A helical surface that mixes greasy side chains with acids and bases poses a chemical problem: a binder has to cover the nonpolar patches without leaving nearby charges short of partners. Here that surface belongs to a coiled coil domain-containing protein from Acidobacteriota, and the binder is a nanobody. All structures and binding effects below are computed, and none has been measured in a laboratory.

Target: MFEKRKAYESNLEAQLAMWKADIDVLRAKAGRAEVSAKVQYDKTIDSLERTHAEAGQRLHSLQEAGDETWESLKTGTEKAWTELRDLFHHSRGKH

Starting nanobody: QVQLVESGGGLVQPGRSLRLSCAASGYPVDDDINAWYRQAPGKQRELVASISIFGITNYADSVKGRFTISRDNGKNTVYLQMNSLKPEDTAVYYCNVGFNKYWGQGTQVTVSS

Structure prediction before any mutation:
């Protein structure tokens, strides 16, 4: 458990960066894909990028929040992380 | 039911090596970001190493060049190879999946003469 606000936020920021790197990997793979598969690949990656951007906006709001509102924003931020992870899980194609 | 079980901790002399293992059950280790955290007495839990879904690694500055995170999907296990151990590495080490989603119970690493 992260007990201090700054450490918690820094770890969320690191995870967001790791997910961005993975999206970039997927985008590069899509660039090599057959034309028939590329449209679905691009749609999935676009969804990942939008969800990642939304998570980043929530983290930014969390980082700017006063102490009184921080705890309430934390829950919504963690929900966004869960949504992004779930989208990655479904986007991996063949398991 | 997801379980993460750490092993491989112990008491070692400075300069020695340990390899920590985190065996996962009920959850494929490559379905989310995996991380090792550590917590020394009186300190905040800190990120030590992480490995992304596609294998991209990240390390705390204090362990770069000495520690290596890796993943064996066939054994559903995440490892932390810890070389050139220093007294400052003494902590309980926790394996983690999905940031705050799943945690192991921790394994103690003590580096002391």

Numbering runs sequentially along each chain, without an antibody scheme. Substitutions are always in the binder, and each variant is compared with the parent, the best design so far.

Q: Binder F54 in CDR2 lies against target D22, V25 and L26, while K101 in CDR3 sits near the like-charged target R85. Is F54K/K101D predicted to be a stronger binder?

A: No, far weaker, and it cannot be placed reliably on the target. Putting a charge against a greasy patch may outweigh any relief of repulsion, but the substitutions are not tested separately.

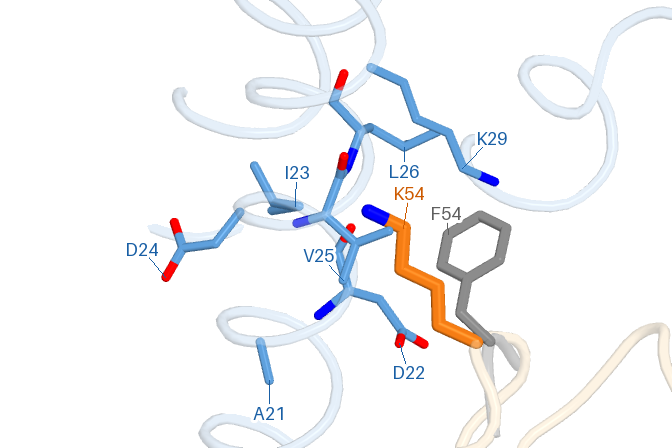
F54K overlaid on the parent's pose near target D22, V25 and L26, with the old side chain gray, the new one orange and target residues blue. Each close-up shows one of several predicted models, with close polar atoms joined by dashes; the text goes by what most predictions agree on, which may be fewer bonds.

Q: Binder D32 in CDR1 forms a salt bridge with target R85. Does D32W weaken or strengthen the modelled grip?

A: It weakens it, and the binding position becomes uncertain. Tryptophan cannot form the salt bridge and may be too bulky here.

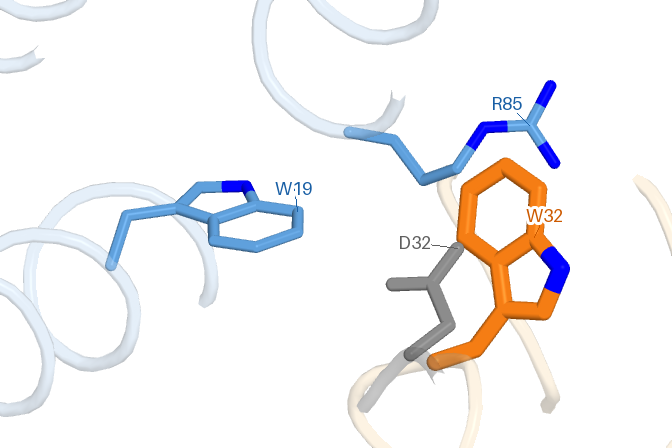
D32W beside target W19 and R85.

Q: Binder F99 in CDR3 touches target F2, Y8, N11, L12 and Q15. If we introduce F99T, should we expect improvement?

A: Yes, improvement is expected, and this becomes the parent. T99 meets target Q15 and W19, while binder N100 gains hydrogen bonds to target N11 and Q15. The loop probably settles differently, bringing polar groups to these amides.

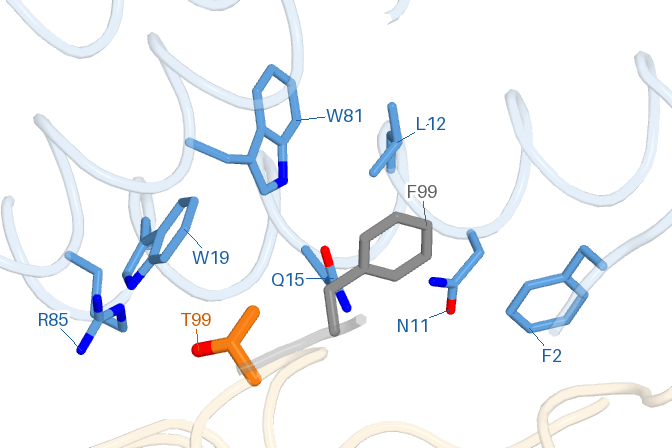
F99T among target N11, L12, Q15 and W19.

Q: Binder D30 in CDR1 has a backbone hydrogen bond to target R92, and G98 in CDR3 grazes target R85. What should we expect D30E/G98D to do to binding?

A: Probably weaken it greatly, with no dependable arrangement emerging. Acids near arginines look attractive, but charge alone does not ensure a fit, and the cause stays unresolved.

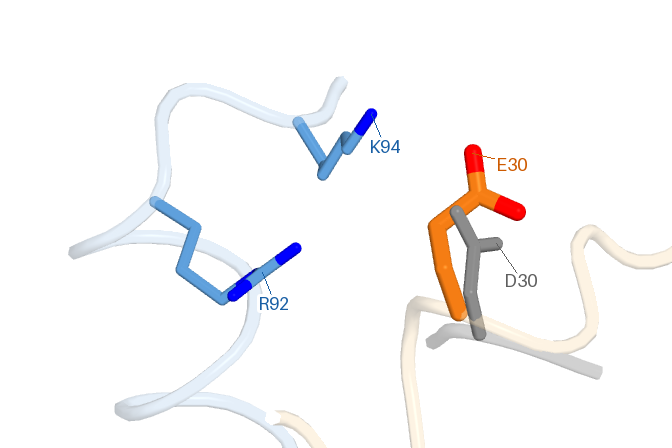
D30E near target R92 and K94.

Q: Binder I53 in CDR2 touches target F88 and R92, its backbone bonding to target D22. N100 in CDR3 hydrogen-bonds to target N11 and Q15. Would I53V/N100P be an upgrade?

A: Yes, a predicted upgrade, and both are kept. V53 retains those contacts and adds target W19, P100 meets target Y8 and E78, and binder Y27 gains a hydrogen bond to target R85. A closer CDR2 fit or a stiffer CDR3 could be responsible.

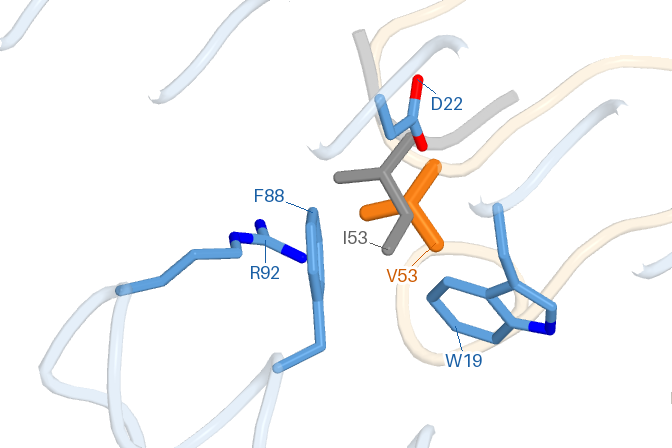
I53V among target W19, D22, F88 and R92.

Q: Binder I33 in CDR1 rests against target Q15, M18 and W19. Is the I33Y variant a stronger binder?

A: No, it is predicted to be much weaker. Y33 loses target W19, and binder V53 loses target W19 and F88. The larger ring seems to push the binder off this nonpolar patch.

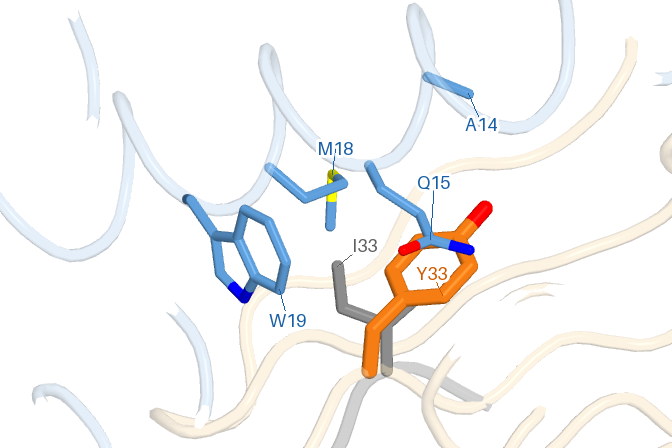
I33Y beside target Q15, M18 and W19.

Q: Binder Y27 in CDR1 hydrogen-bonds to target R85, and N96 in CDR3 just reaches target Q15. Does Y27I/N96Q loosen or tighten the grip?

A: It loosens the computed grip. Q96 bonds to target N11, but I27 only brushes target R85, and binder T99 loses its hydrogen bond to target Q15. The lost bonds may outweigh the gains.

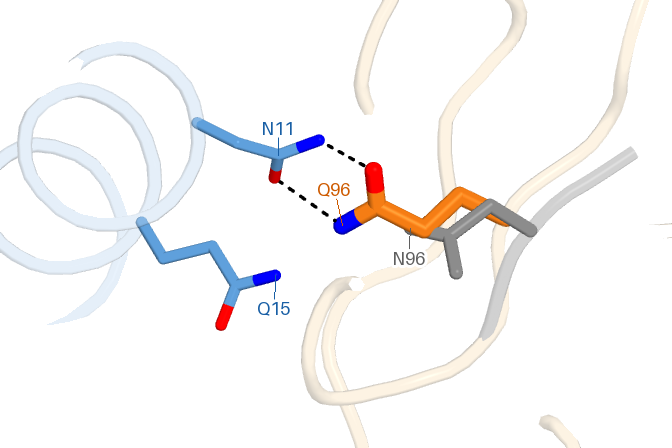
N96Q near target N11 and Q15.

Q: If we introduce Y27W alone, replacing the tyrosine that bonds to target R85, should we expect improvement?

A: No, expect a decline. W27 touches target R85 without a hydrogen bond, and binder T99 again loses its bond to target Q15. Both replacements at 27 lack the hydroxyl, which suggests it helps in this parent.

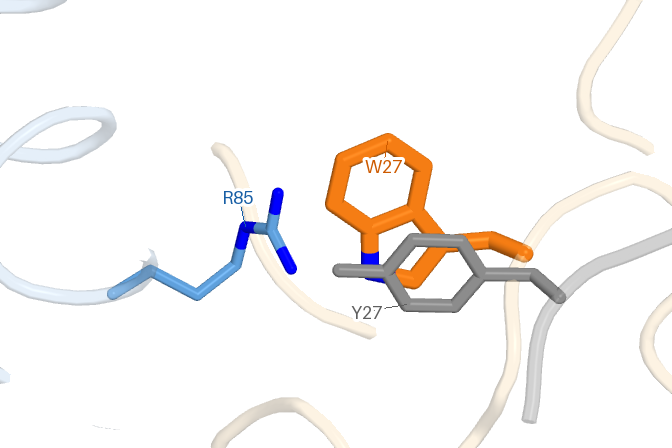
Y27W beside target R85.

Q: Binder I56 in CDR2 touches target A21, while T99 touches target L12 and hydrogen-bonds to target Q15. What might I56V/T99Y do to binding?

A: It is predicted to strengthen it, and the pair carries forward. V56 still meets target A21. Y99 lies along target Y8, N11 and L12, its backbone bonding to target Q15 and R85. Binder D30 regains a salt bridge with target R92, though Y27 loses its hydrogen bond. Tyrosine may combine broad coverage with useful polarity, but its share is not isolated.

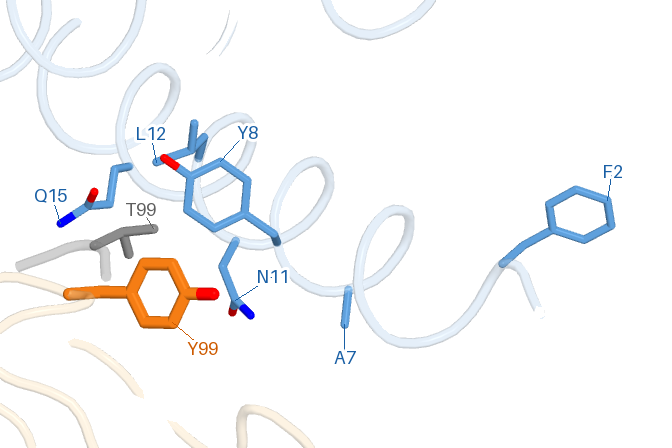
T99Y among target Y8, N11, L12 and Q15.

Q: Binder D32 pairs with target R85, and I33 touches target Q15, M18 and W19. Would swapping in D32F/I33L be an upgrade?

A: No, a large predicted downgrade. F32 touches target R85 and H89 without a salt bridge, and L33 keeps only target M18. Either could be costly: an aromatic again replaces the acid, and leucine branches differently from isoleucine.

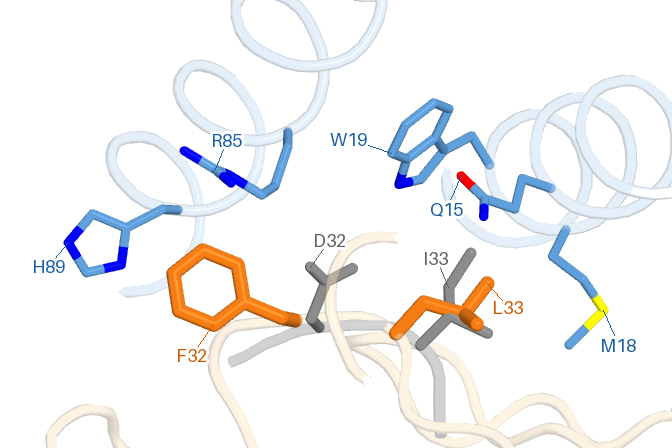
D32F/I33L near target Q15, M18, W19, R85 and H89.

Q: Binder Y99 covers target Y8, N11 and L12, with backbone bonds to target Q15 and R85. Is Y99V a stronger binder?

A: No, it is modelled as weaker. V99 shifts to target E78 and W81, giving up those contacts. Since threonine outdid phenylalanine earlier, size alone is an unlikely explanation, and polarity or loop shape may matter too.

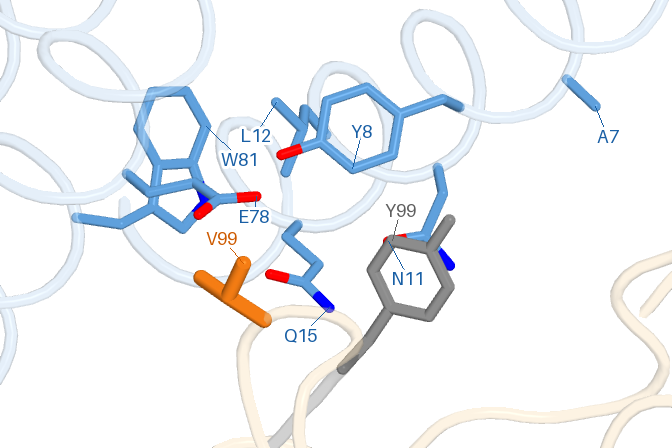
Y99V with target Y8, N11, L12, E78 and W81.

Q: Binder D32 pairs with target R85, F54 touches target D22, V25, L26, F88 and R92, N58 in CDR2 touches target M18, and G98 grazes target Q15 and R85. Does D32Q/F54W/N58A/G98D weaken or strengthen the grip?

A: It strengthens the predicted grip and gives a new parent. W54 extends to target K29 and H95 and hydrogen-bonds to target S91. Q32 bonds to the backbone of target R85, D98 takes over the salt bridge, and A58 hardly reaches target M18. The wider ring plausibly helps, though credit cannot be divided. Evidently D98 is tolerated in this setting.

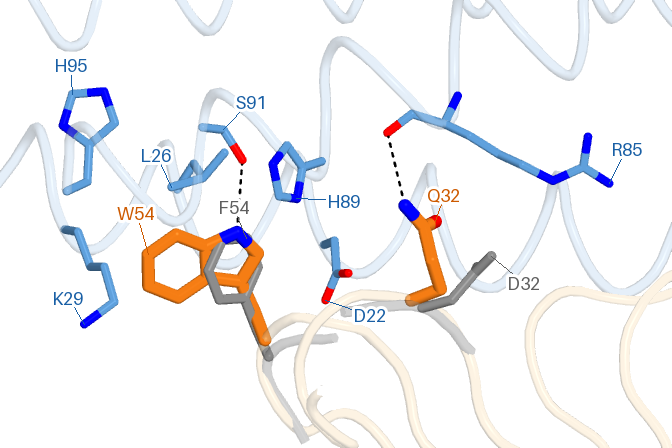
F54W and D32Q near target L26, K29, R85, S91 and H95.

Q: Binder V53 and W54 both bond to target D22 through their backbones, D98 pairs with target R85, and Y99 covers target Y8, N11, L12 and Q15. Should we expect improvement from V53N/W54N/D98Y/Y99Q?

A: No, expect a steep decline, with no trustworthy placement. Small amides probably cannot replace so much nonpolar surface, but no single substitution can be blamed.

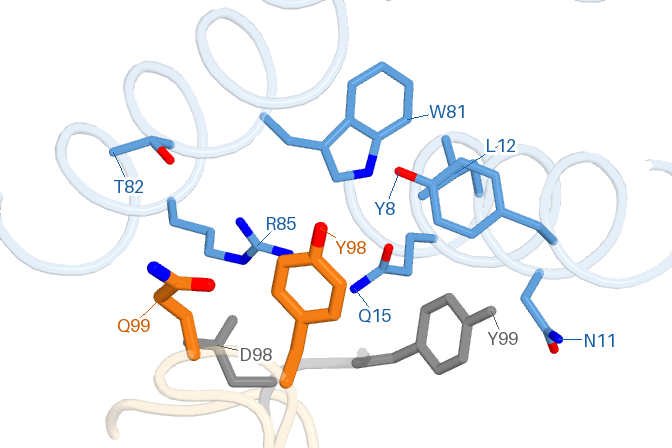
D98Y and Y99Q overlaid on the parent's pose near target Y8, N11, Q15 and R85.

Q: Binder P100 makes only glancing contact with target R85. What should we expect from P100L?

A: Probably much weaker binding. L100 reaches target Y8 and N11, but binder Y99 loses its contact with the former and its hydrogen bond to the latter. Proline may matter chiefly by holding its neighbor in place.

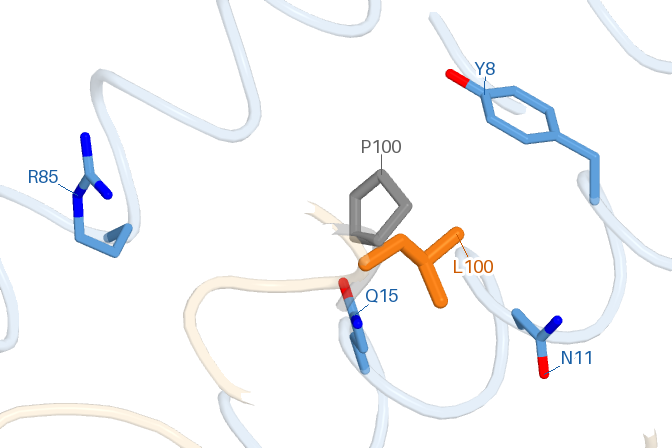
P100L near target Y8, N11, Q15 and R85.

Q: Binder T57 in CDR2 skims target M18. Would T57V be an upgrade?

A: No, the prediction is more of a wash, and the parent stays. V57 skims the same residue, suggesting that the threonine hydroxyl contributes little to binding.

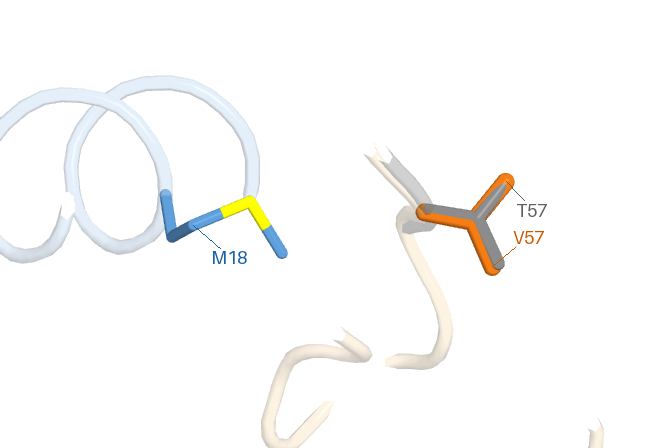
T57V beside target M18.

Q: Binder D98 forms a salt bridge with target R85. Is the D98W variant a stronger binder?

A: Yes, it is predicted to be stronger, and it is kept. W98 lies against target R85 and binder V53 regains target F88, although Q32 loses contact with the arginine. An indole can shelter arginine's long chain or attract its charge through the ring face, which may more than replace an exposed salt bridge.

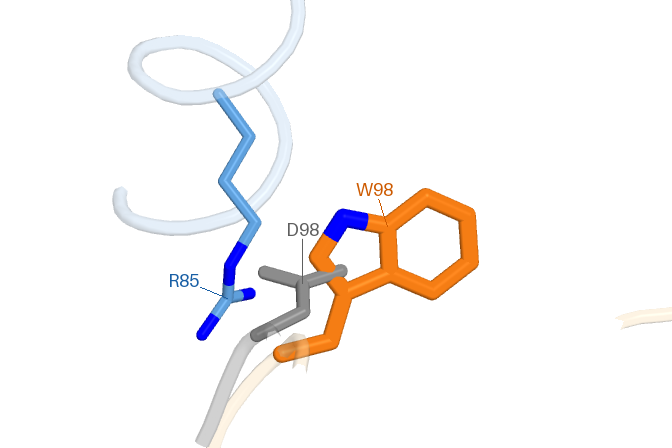
D98W beside target R85.

Q: Binder V56 touches target A21, and A58 lightly meets target M18. Does V56A/A58P weaken or strengthen the grip?

A: It weakens the modelled grip sharply. A56 still touches target A21 and P58 meets target M18, while binder I33 trades target Q15 for M18. These contacts hardly explain the drop, though proline may distort the strand.

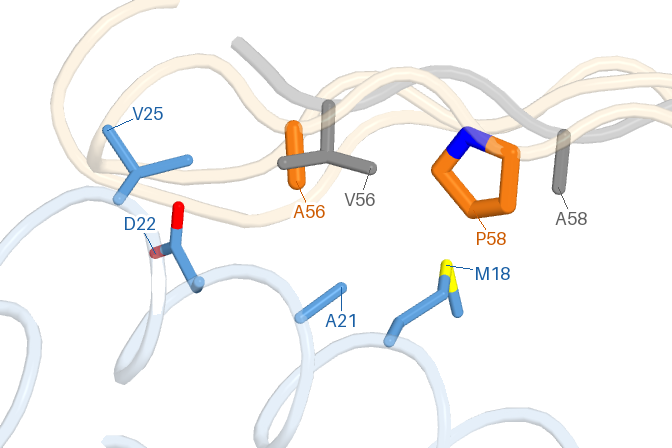
V56A/A58P near target M18, A21, D22 and V25.

Q: Binder D30 pairs with target R92, S52 in CDR2 hydrogen-bonds to target D22, V53 touches target F88 and R92, and P100 touches target Y8. Should we expect improvement from D30F/S52I/V53T/P100V?

A: No, expect a large decline, and the model finds no convincing way to seat it. Losing the acid, the serine hydroxyl or the proline's rigidity could each contribute.

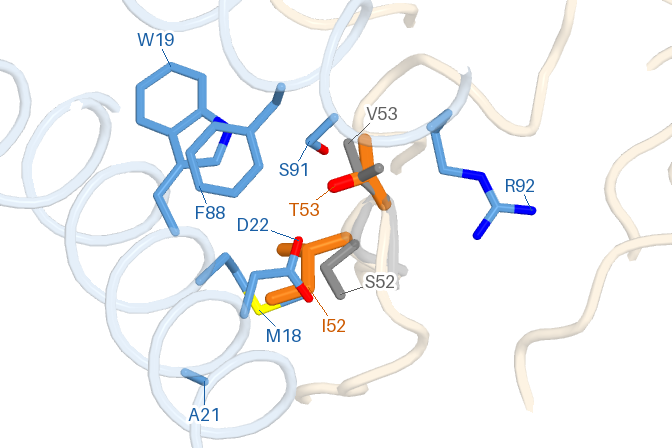
S52I and V53T overlaid on the parent's pose near target M18, D22, F88 and R92.

The best design overall is the D98W variant, which carries D32Q/I53V/F54W/I56V/N58A/G98W/F99Y/N100P relative to the start. It is predicted to bind far better than the starting nanobody, and its interface is modelled with confidence.

Final nanobody: QVQLVESGGGLVQPGRSLRLSCAASGYPVDDQINAWYRQAPGKQRELVASISVWGVTAYADSVKGRFTISRDNGKNTVYLQMNSLKPEDTAVYYCNVWYPKYWGQGTQVTVSS

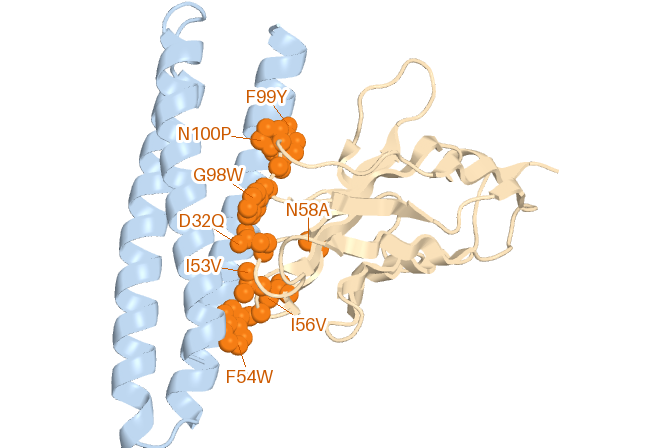
The final complex, with the target pale blue, the binder pale orange and side chains that differ from the start as orange spheres.

For this target, the predictions favor nonpolar coverage bordered by well-placed polar groups. In CDR1, binder I33 fits against target Q15 and W19, while D30 and D31 meet target R92 and H89. In CDR2, the S52 hydroxyl and the backbones of 53 and 54 bond to target D22. Compact valines at 53 and 56 suit target F88 and A21, and a broad aromatic at 54 spans target V25, L26 and K29. In CDR3, the models prefer tryptophan at 98 against target R85, tyrosine at 99 along target Y8, N11 and L12, and proline at 100, with framework Y37 also bonding to target N11.

The clearest computed warnings, from single substitutions, are against tryptophan at 27 or 32, tyrosine at 33, valine at 99 and leucine at 100. Lysine or asparagine at 54 and proline at 58 also look risky, though they appear only in combinations. A substitution is best judged by what happens to its neighbors as well as by the contacts it gains.